Nanobody design against a DUF861 domain-containing protein

The target, a DUF861 domain-containing protein from Paracoccaceae: MSHPNVFALTPESSTLAKLEPCSVVPPEAVIDGNPQERGALLLESADGKMVVGIWECTPYAEVFESYPGDEFCQVLSGKVTLTDADGHESTFVAGDSYVVPKGFKGTFRVVESMRKYYALYTG

The starting binder, a nanobody (VHH) of 124 residues: QVQLVESGGGLVQAGDSLRLACAASGITGGNATMGWFRQAPGKEREYIARIIWATGITYYADSVKGRYTISRDNAKNTAYLQMNSLKPEDTANYYCAAYVLKMTSYGLTRLDYWGQGTQVTVSS

Here is the predicted structure of the unmutated complex.
């Protein structure tokens, strides 16, 4: 069989994935806490411009000066807030999904240790 | 410290098969992709294949599709390139590469690591 298989992205799949320590968050962007990240890259497009994966992290906060791509996220556990440049705060918990558009400026805070599926397009 | 060590190169006859291995150390897995490139004398380095470490999803360049297979052994932290039906034009130095995704304020960046290469020579 030479055709690729479907890879399920269910809440159960996220608990079965082997997540490894990672360092996606730039240290200079951190304004609170000490992020302890784990993740797995599940898919990368042939041109490298789109990635899909799992990310989890302990409580911390970081500043986005201009988010580098368009991102869709589905929160699987925990609690996260995003605060825009005008001070509007949005809170997301397990079962919620959100998007971060390219160029977003604001604060990203993991309030309770969280896990998410994400899809990020940088092209 | 990330290190990639290729092995399995050598001199073979046209039509033969050969299996290359790339042993990795210092990579902690989940956000990694491993791949193979080759460079023939006087030519630019050519992408051959890559594998997403966590899922095993593979990609191939058109030039080798159907003849080469990339695979991985997570327990040994090793990627393999099985090369079948070798032709003289497959003669090249073969390089293992690994890259790890990192997000910066300027975009998604890859930290690239390269092995020293292993020579494959296919005689007619």
């Amino acid at each position: 069989m030479s055709h690729p298989n479907v890879f399920a992205l269910t809440p159960e799949s996220s608990t079965l994935a082997k997540l490894e320590p990672c360092s996606v968050v730039p240290p200079e962007a951190v304004i609170d806490g000490n992020p302890q990240e784990r993740g797995a890259l599940l898919l990368e497009s042939a041109d490298g411009k789109m990635v899909v994966g799992i990310w989890e992290c302990t409580p911390y906060a970081e500043v986005f000066e201009s988010y580098p791509g368009d991102e869709f996220c589905q929160v699987l556990s925990g609690k996260v807030t995003l605060t825009d440049a005008d001070g509007h705060e949005s809170t997301f918990v397990a079962g919620d999904s959100y998007v971060v558009p390219k160029g977003f400026k604001g604060t990203f805070r993991v309030v309770e240790s969280m896990r998410k599926y994400y899809a990020l397009y940088t092209g | 410290q990330v290190q990639l060590v290729e092995s399995g190169g050598g001199l073979v006859q046209a039509g033969d098969s050969l299996r290359l291995a790339c042993a990795a150390s210092g990579i902690t897995g989940g956000n990694a992709t491993m791949g193979w490139f080759r460079q023939a004398p006087g030519k630019e380095r050519e992408y051959i294949a890559r594998i997403i470490w966590a899922t095993g999803i593979t990609y191939y360049a058109d030039s080798v599709k159907g003849r080469y297979t990339i695979s991985r052994d997570n327990a040994k932290n090793t990627a393999y390139l099985q090369m079948n039906s070798l032709k003289p034009e497959d003669t090249a130095n073969y390089y293992c590469a690994a890259y790890v995704l990192k997000m910066t304020s300027y975009g998604l960046t890859r930290l690239d690591y390269w092995g020293q290469g292993t020579q494959v020579t296919v005689s007619s």

The site on the target combines strands, including Gly39 to Glu44, Val51, Tyr118 and Leu120, with nearby loops and the helical residues Glu28 and Ala29. The loops supply Phe7, much of the stretch from Glu20 to Pro26, and the regions around Ala46 and Pro68. Residues are numbered sequentially along each chain, not by an antibody scheme.

All structures and outcomes here are computed predictions, with nothing measured in the lab. Each candidate is made from the best design so far, initially the starting binder, which the prediction cannot place on the target with confidence.

Next to the starting design, the Asn31Ile candidate is predicted to bind worse. The swap replaces a polar amide in CDR1 with a branched hydrocarbon. Neither version has a reliable position on the target, so contacts cannot explain the result, and Asn31 stays.

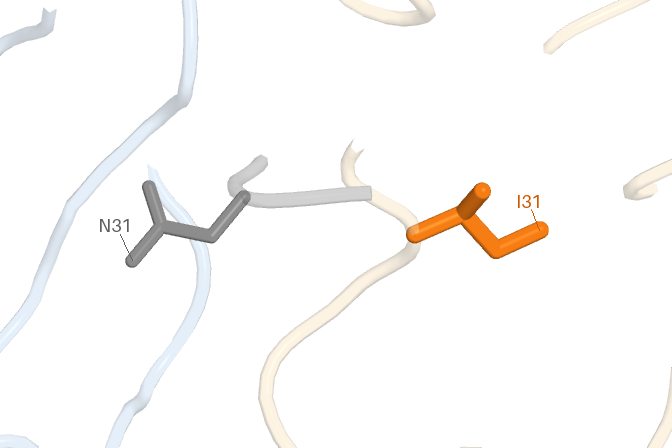
Asn31Ile, with the old binder laid onto the new pose, the old side chain gray and the new one orange; target residues, blue in close-ups, are too distant to be drawn here. Only one of the repeated predictions is pictured each time, with dashes for its possible hydrogen bonds; some don't hold up in repeat predictions, and the text doesn't count them.

With Gly29Phe in CDR1 and Met103Phe, Ser105Leu and Arg110His in CDR3, the modelled complex seems more tightly bound. The binder now has a defined pose. Its Phe103 lies against target Val24, Tyr118 and Leu120, and its Leu105 against target Pro26 and Glu28. Hydrogen bonds join the Phe29 backbone to target Glu20 and His110 to target Glu44. Covering nonpolar surface plausibly helps, but no single swap can take the credit. All four are carried forward.

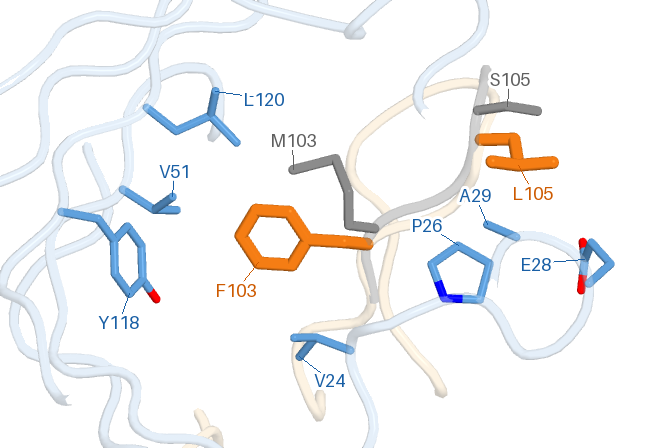
Met103Phe and Ser105Leu among target Val24, Pro26, Glu28, Ala29, Val51, Tyr118 and Leu120.

Thr109Leu seems to diminish predicted affinity. Neither residue at this CDR3 position keeps a contact with the target, so the effect is probably indirect. Binder Ile52 and Ile57 leave target Leu43, and binder Asn31 loses a hydrogen bond to the target Leu41 backbone. New contacts with target Glu44 and Ala29 apparently do not compensate, and the swap is dropped.

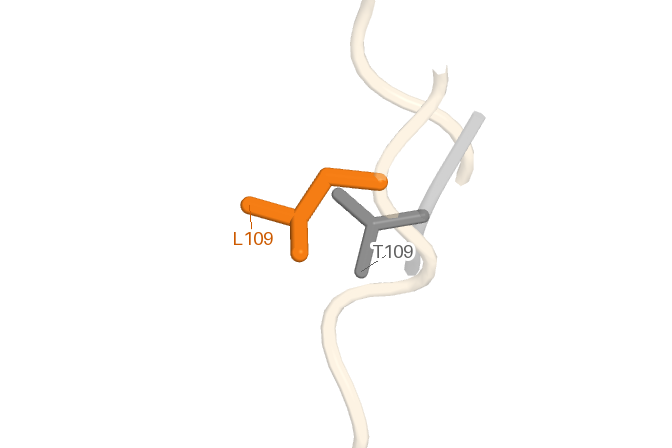
Thr109Leu, with no target residue near enough to draw.

Gly30Asp appears to hurt predicted binding badly. In CDR1, the glycine backbone hydrogen-bonds to target Glu20 and to the backbone of target Leu41, whereas with aspartate the binder can no longer be placed reliably. One likely cause is repulsion between the new carboxylate and Glu20. Gly30 is retained.

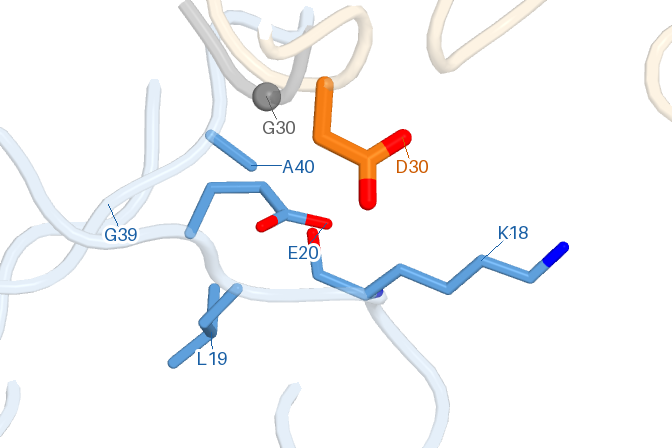
Gly30Asp beside target Lys18, Leu19, Glu20, Gly39 and Ala40.

The binder with Tyr59Leu is predicted to underperform the best design so far. This CDR2 tyrosine hydrogen-bonds to the backbone of target Glu44 and rests on target Ala46, while the shorter leucine holds no lasting contact. Binder Arg50 also loses its salt bridge to Glu44, and binder Asn31 its bond to target Leu41. Leucine seems to lack the reach or polarity this spot needs, so tyrosine stays.

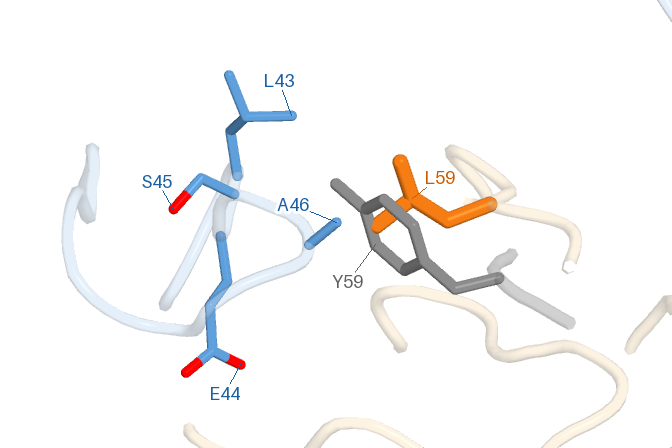
Tyr59Leu with target Leu43, Glu44, Ser45 and Ala46.

The Gly107Glu swap helps predicted binding. Both residues merely graze target Pro68, so direct contact does not explain the gain. Elsewhere in CDR3, Lys102 meets target Ser23 and Phe103 forms a backbone-to-backbone hydrogen bond with target Val24, while in CDR1 Thr33 bonds to target Glu44. Contacts with target Leu41, Tyr118 and Pro26 are lost in exchange. Replacing a flexible glycine may favor a different loop shape. Glu107 is carried forward.

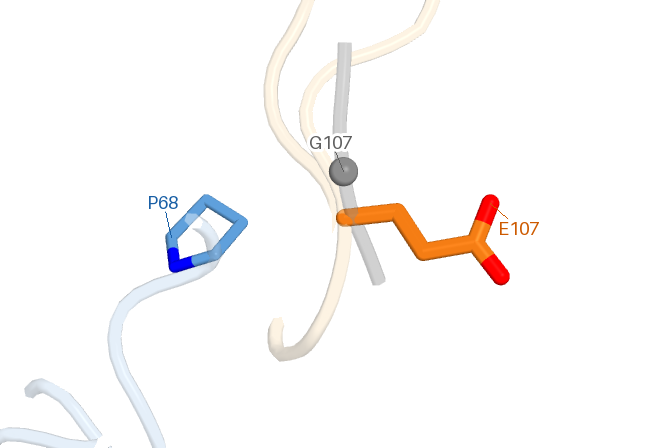
Gly107Glu near target Pro68.

Compared with the best design so far, the His110Arg candidate is expected to bind better. Restoring the starting residue turns a hydrogen bond with target Glu44 into a salt bridge, and a long, positively charged side chain probably suits that carboxylate better than a mostly neutral histidine. Binder Asn31 also gains bonds to the backbone of target Glu20 and Pro21. Arg110 is kept, and the result suggests that histidine was not the useful part of the earlier group of swaps.

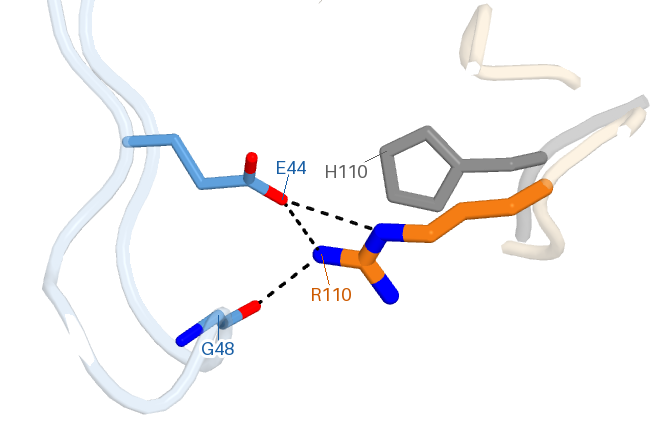
His110Arg with target Glu44 and Gly48.

With Thr28Tyr, the complex seems more tightly bound in the prediction. The CDR1 threonine touches only target Glu20, while tyrosine extends over target Pro21 as well. Aromatic rings often sit well against proline, which may account for the gain even though binder Leu105 gives up a contact with target Glu65. Tyr28 joins the design.

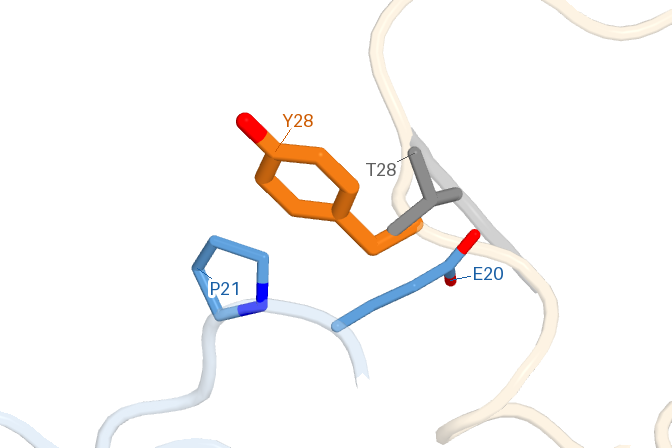
Thr28Tyr beside target Glu20 and Pro21.

Arg50Gly seems to cut computed affinity sharply. The CDR2 arginine hydrogen-bonds to the backbone of target Ser45 and Ala46 and leans on Ala46, and glycine has no side chain to do either. The change reaches CDR1 too, where the backbones of Phe29 and Gly30 lose their bonds to target Glu20. Removing so large a residue probably alters how the whole binder sits. Arg50 stays.

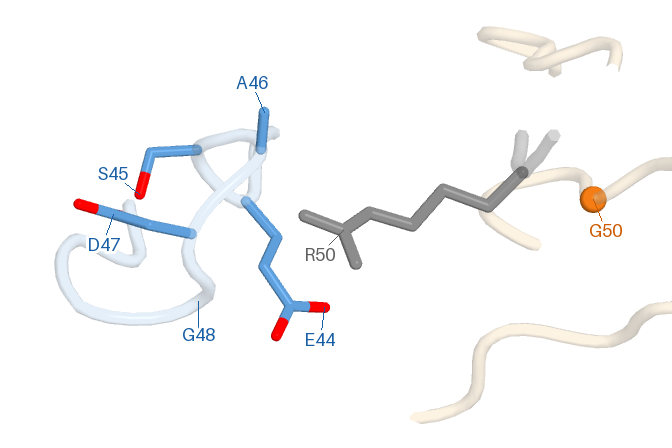
Arg50Gly with the target stretch from Glu44 to Gly48.

For Ile52Pro, the prediction is a large loss of binding. From CDR2, isoleucine lies across target Leu41, Leu42, Leu43 and Glu44, whereas proline only brushes the first two. CDR1 also shifts, again losing backbone bonds to target Glu20. Proline likely both removes a well-fitted hydrophobic contact and constrains the binder's backbone, and the swap is not kept.

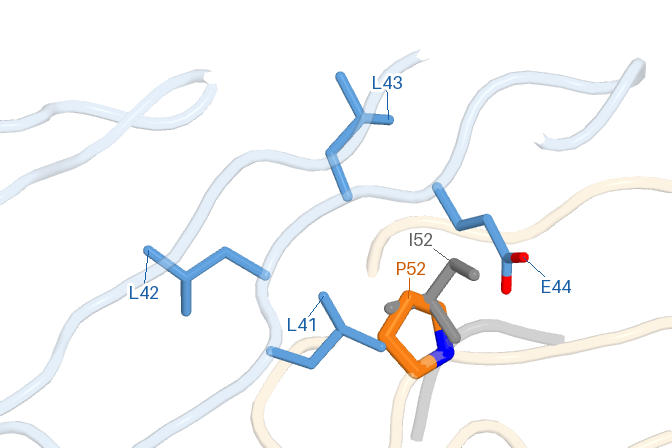
Ile52Pro beside target Leu41, Leu42, Leu43 and Glu44.

The binder with Thr33Asp is predicted to fall far behind the best design so far. Threonine hydrogen-bonds to target Glu44, while aspartate brings a negative charge close to that same acid. Repulsion is the likely cause. The rest of CDR1 rearranges, trading contacts with target Glu20 for others with target Pro21, Cys22 and Val24. Thr33 is retained.

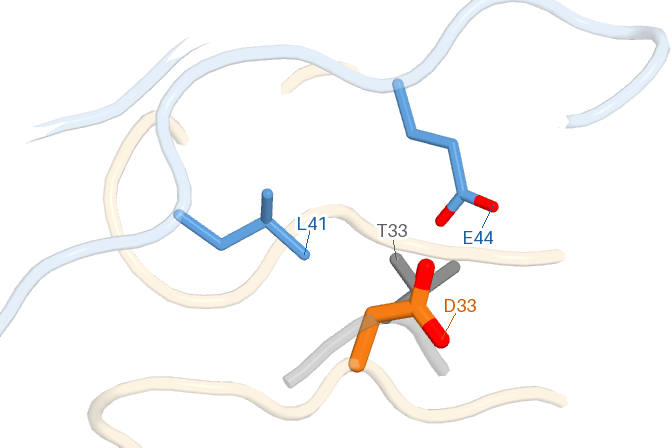
Thr33Asp with target Leu41 and Glu44.

The Asp112Tyr swap helps binding in the modelled complex. Neither residue at this CDR3 position has a persistent target contact, but binder Tyr99 now lies against target Glu44 and hydrogen-bonds to it, while binder Thr33 loses its own bond there. The benefit seems indirect, perhaps from repositioning Tyr99 or from removing a negative charge on a binder that faces an acidic site. Tyr112 is carried forward.

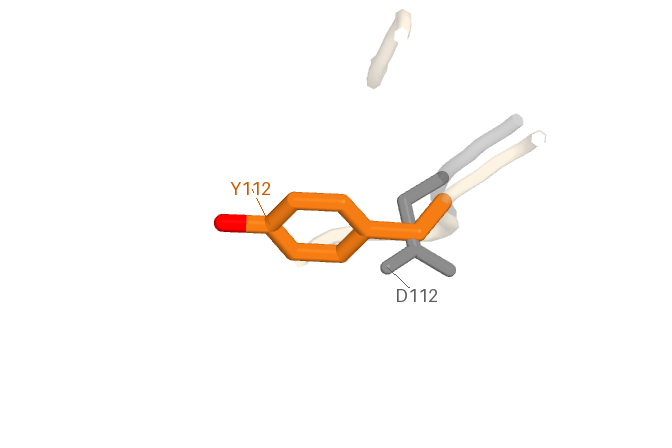
Asp112Tyr, with no target residue within drawing distance.

Next to the best design so far, the Tyr59His candidate is predicted to bind about equally well. Histidine keeps the contact with target Ala46 but not tyrosine's contacts with target Glu44 and Ser45. Binder Arg50 exchanges its salt bridge and its backbone partners for a bond to the Glu44 backbone. Given the earlier leucine result, a flat, polar ring that reaches Ala46 may be enough here. With no gain, Tyr59 stays.

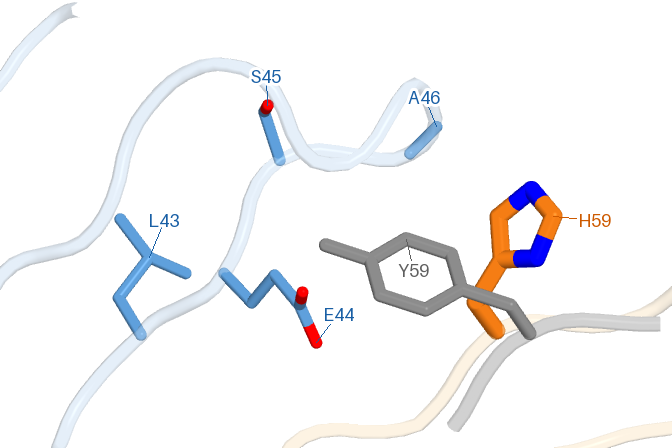
Tyr59His with target Leu43, Glu44, Ser45 and Ala46.

With Thr55Ile, the computed complex seems more loosely bound. Both CDR2 residues sit against target Phe7 and Leu42, but only threonine hydrogen-bonds to the Leu42 backbone. Its hydroxyl therefore appears to be worth more than extra hydrocarbon, even among nonpolar neighbors. The swap is dropped.

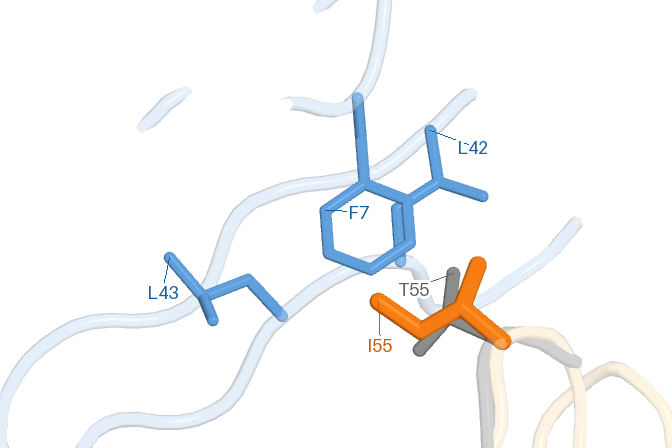
Thr55Ile beside target Phe7, Leu42 and Leu43.

Leu101Ile seems to leave predicted affinity intact. Either isomer in CDR3 touches target Val51, and a new contact between binder Leu108 and target Leu120 brings no evident benefit. This hydrophobic spot appears indifferent to where the side chain branches. Leu101 remains.

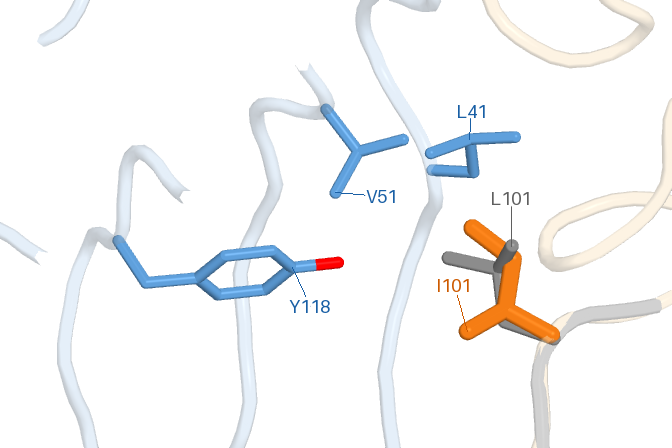
Leu101Ile among target Leu41, Val51 and Tyr118.

Asn31Ile, tried again on the current design, seems not to matter for predicted binding. Asparagine hydrogen-bonds to the backbone of target Glu20, Pro21 and Ala40 and touches target Cys22. Isoleucine instead fits against target Cys22 and Gly39, and binder Phe29 loses its bond to Glu20. Nonpolar contact may offset the missing bonds. Asn31 stays, and the contrast with the first candidate shows that a swap's effect can depend on the surrounding design.

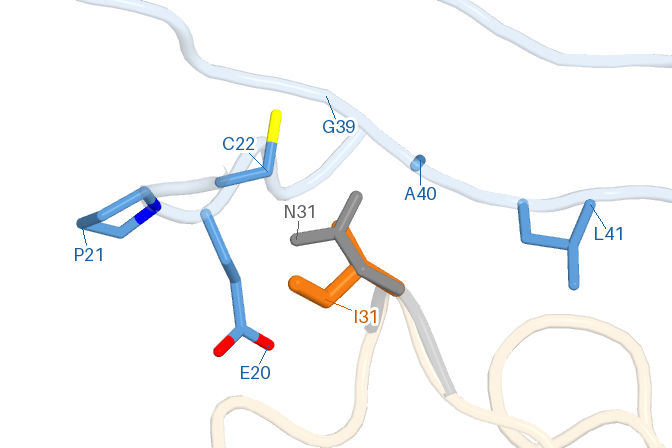
Asn31Ile with target Glu20, Pro21, Cys22, Gly39, Ala40 and Leu41.

The binder with Gly30Tyr is predicted to match the best design so far. Tyrosine preserves the backbone bonds to target Glu20 and Leu41 and lays its side chain against target Lys18 and Glu20. Since a large ring fits, the earlier aspartate result more likely reflects charge than a need for glycine. The added contact brings no clear gain, so Gly30 stays.

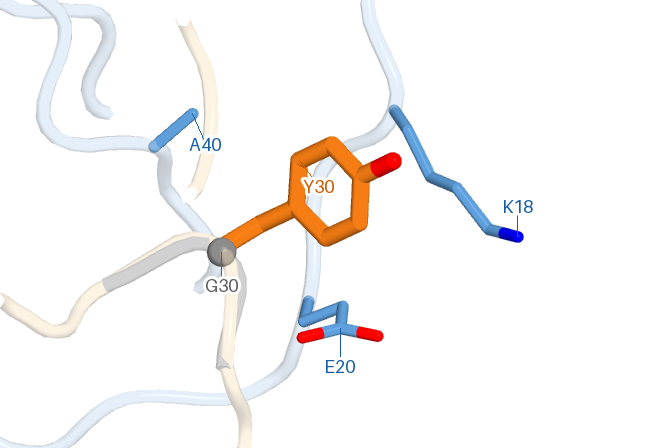
Gly30Tyr beside target Lys18, Glu20 and Ala40.

The best design overall is the candidate that introduces Asp112Tyr. It differs from the start by Thr28Tyr, Gly29Phe, Met103Phe, Ser105Leu, Gly107Glu and Asp112Tyr, has a confidently modelled interface, and is predicted to bind far better than the starting binder.

Its sequence: QVQLVESGGGLVQAGDSLRLACAASGIYFGNATMGWFRQAPGKEREYIARIIWATGITYYADSVKGRYTISRDNAKNTAYLQMNSLKPEDTANYYCAAYVLKFTLYELTRLYYWGQGTQVTVSS

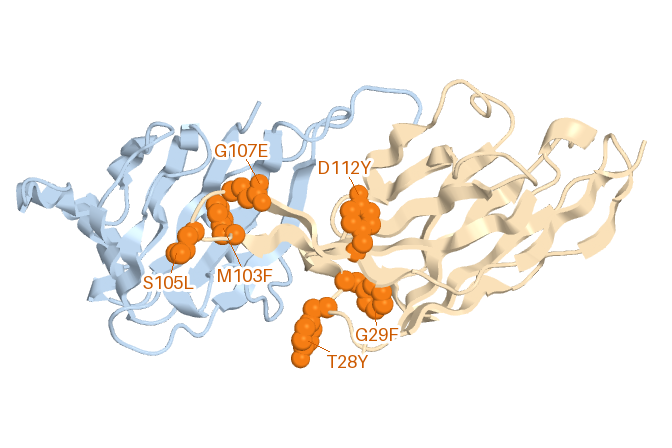
The whole final complex, with the target pale blue, the binder pale orange and the side chains that differ from the start shown as orange spheres.

The predictions favor a binder that surrounds target Glu44 with positive charge and hydrogen-bond donors, here Arg50, Arg110 and Tyr99. Along the same target strand they favor a branched hydrophobic residue at binder position 52, a small hydroxyl-bearing one at 55, and tyrosine or histidine at 59. In CDR1, they favor an aromatic ring at 28 against target Pro21, and a backbone able to bond with target Glu20 and Leu41, with some freedom in the side chains at 30 and 31.

In CDR3, the favored design covers nonpolar target surface with leucine or isoleucine at 101, phenylalanine at 103 and leucine at 105, although the last two are never tested alone. Binder Glu107 and Tyr112 seem to help indirectly. The predictions most strongly disfavor aspartate at binder positions 30 and 33, near the target's glutamates, along with glycine at 50 and proline at 52. They also argue against adding hydrocarbon indiscriminately, since isoleucine at 55 and leucine at 59 or 109 each weaken predicted binding.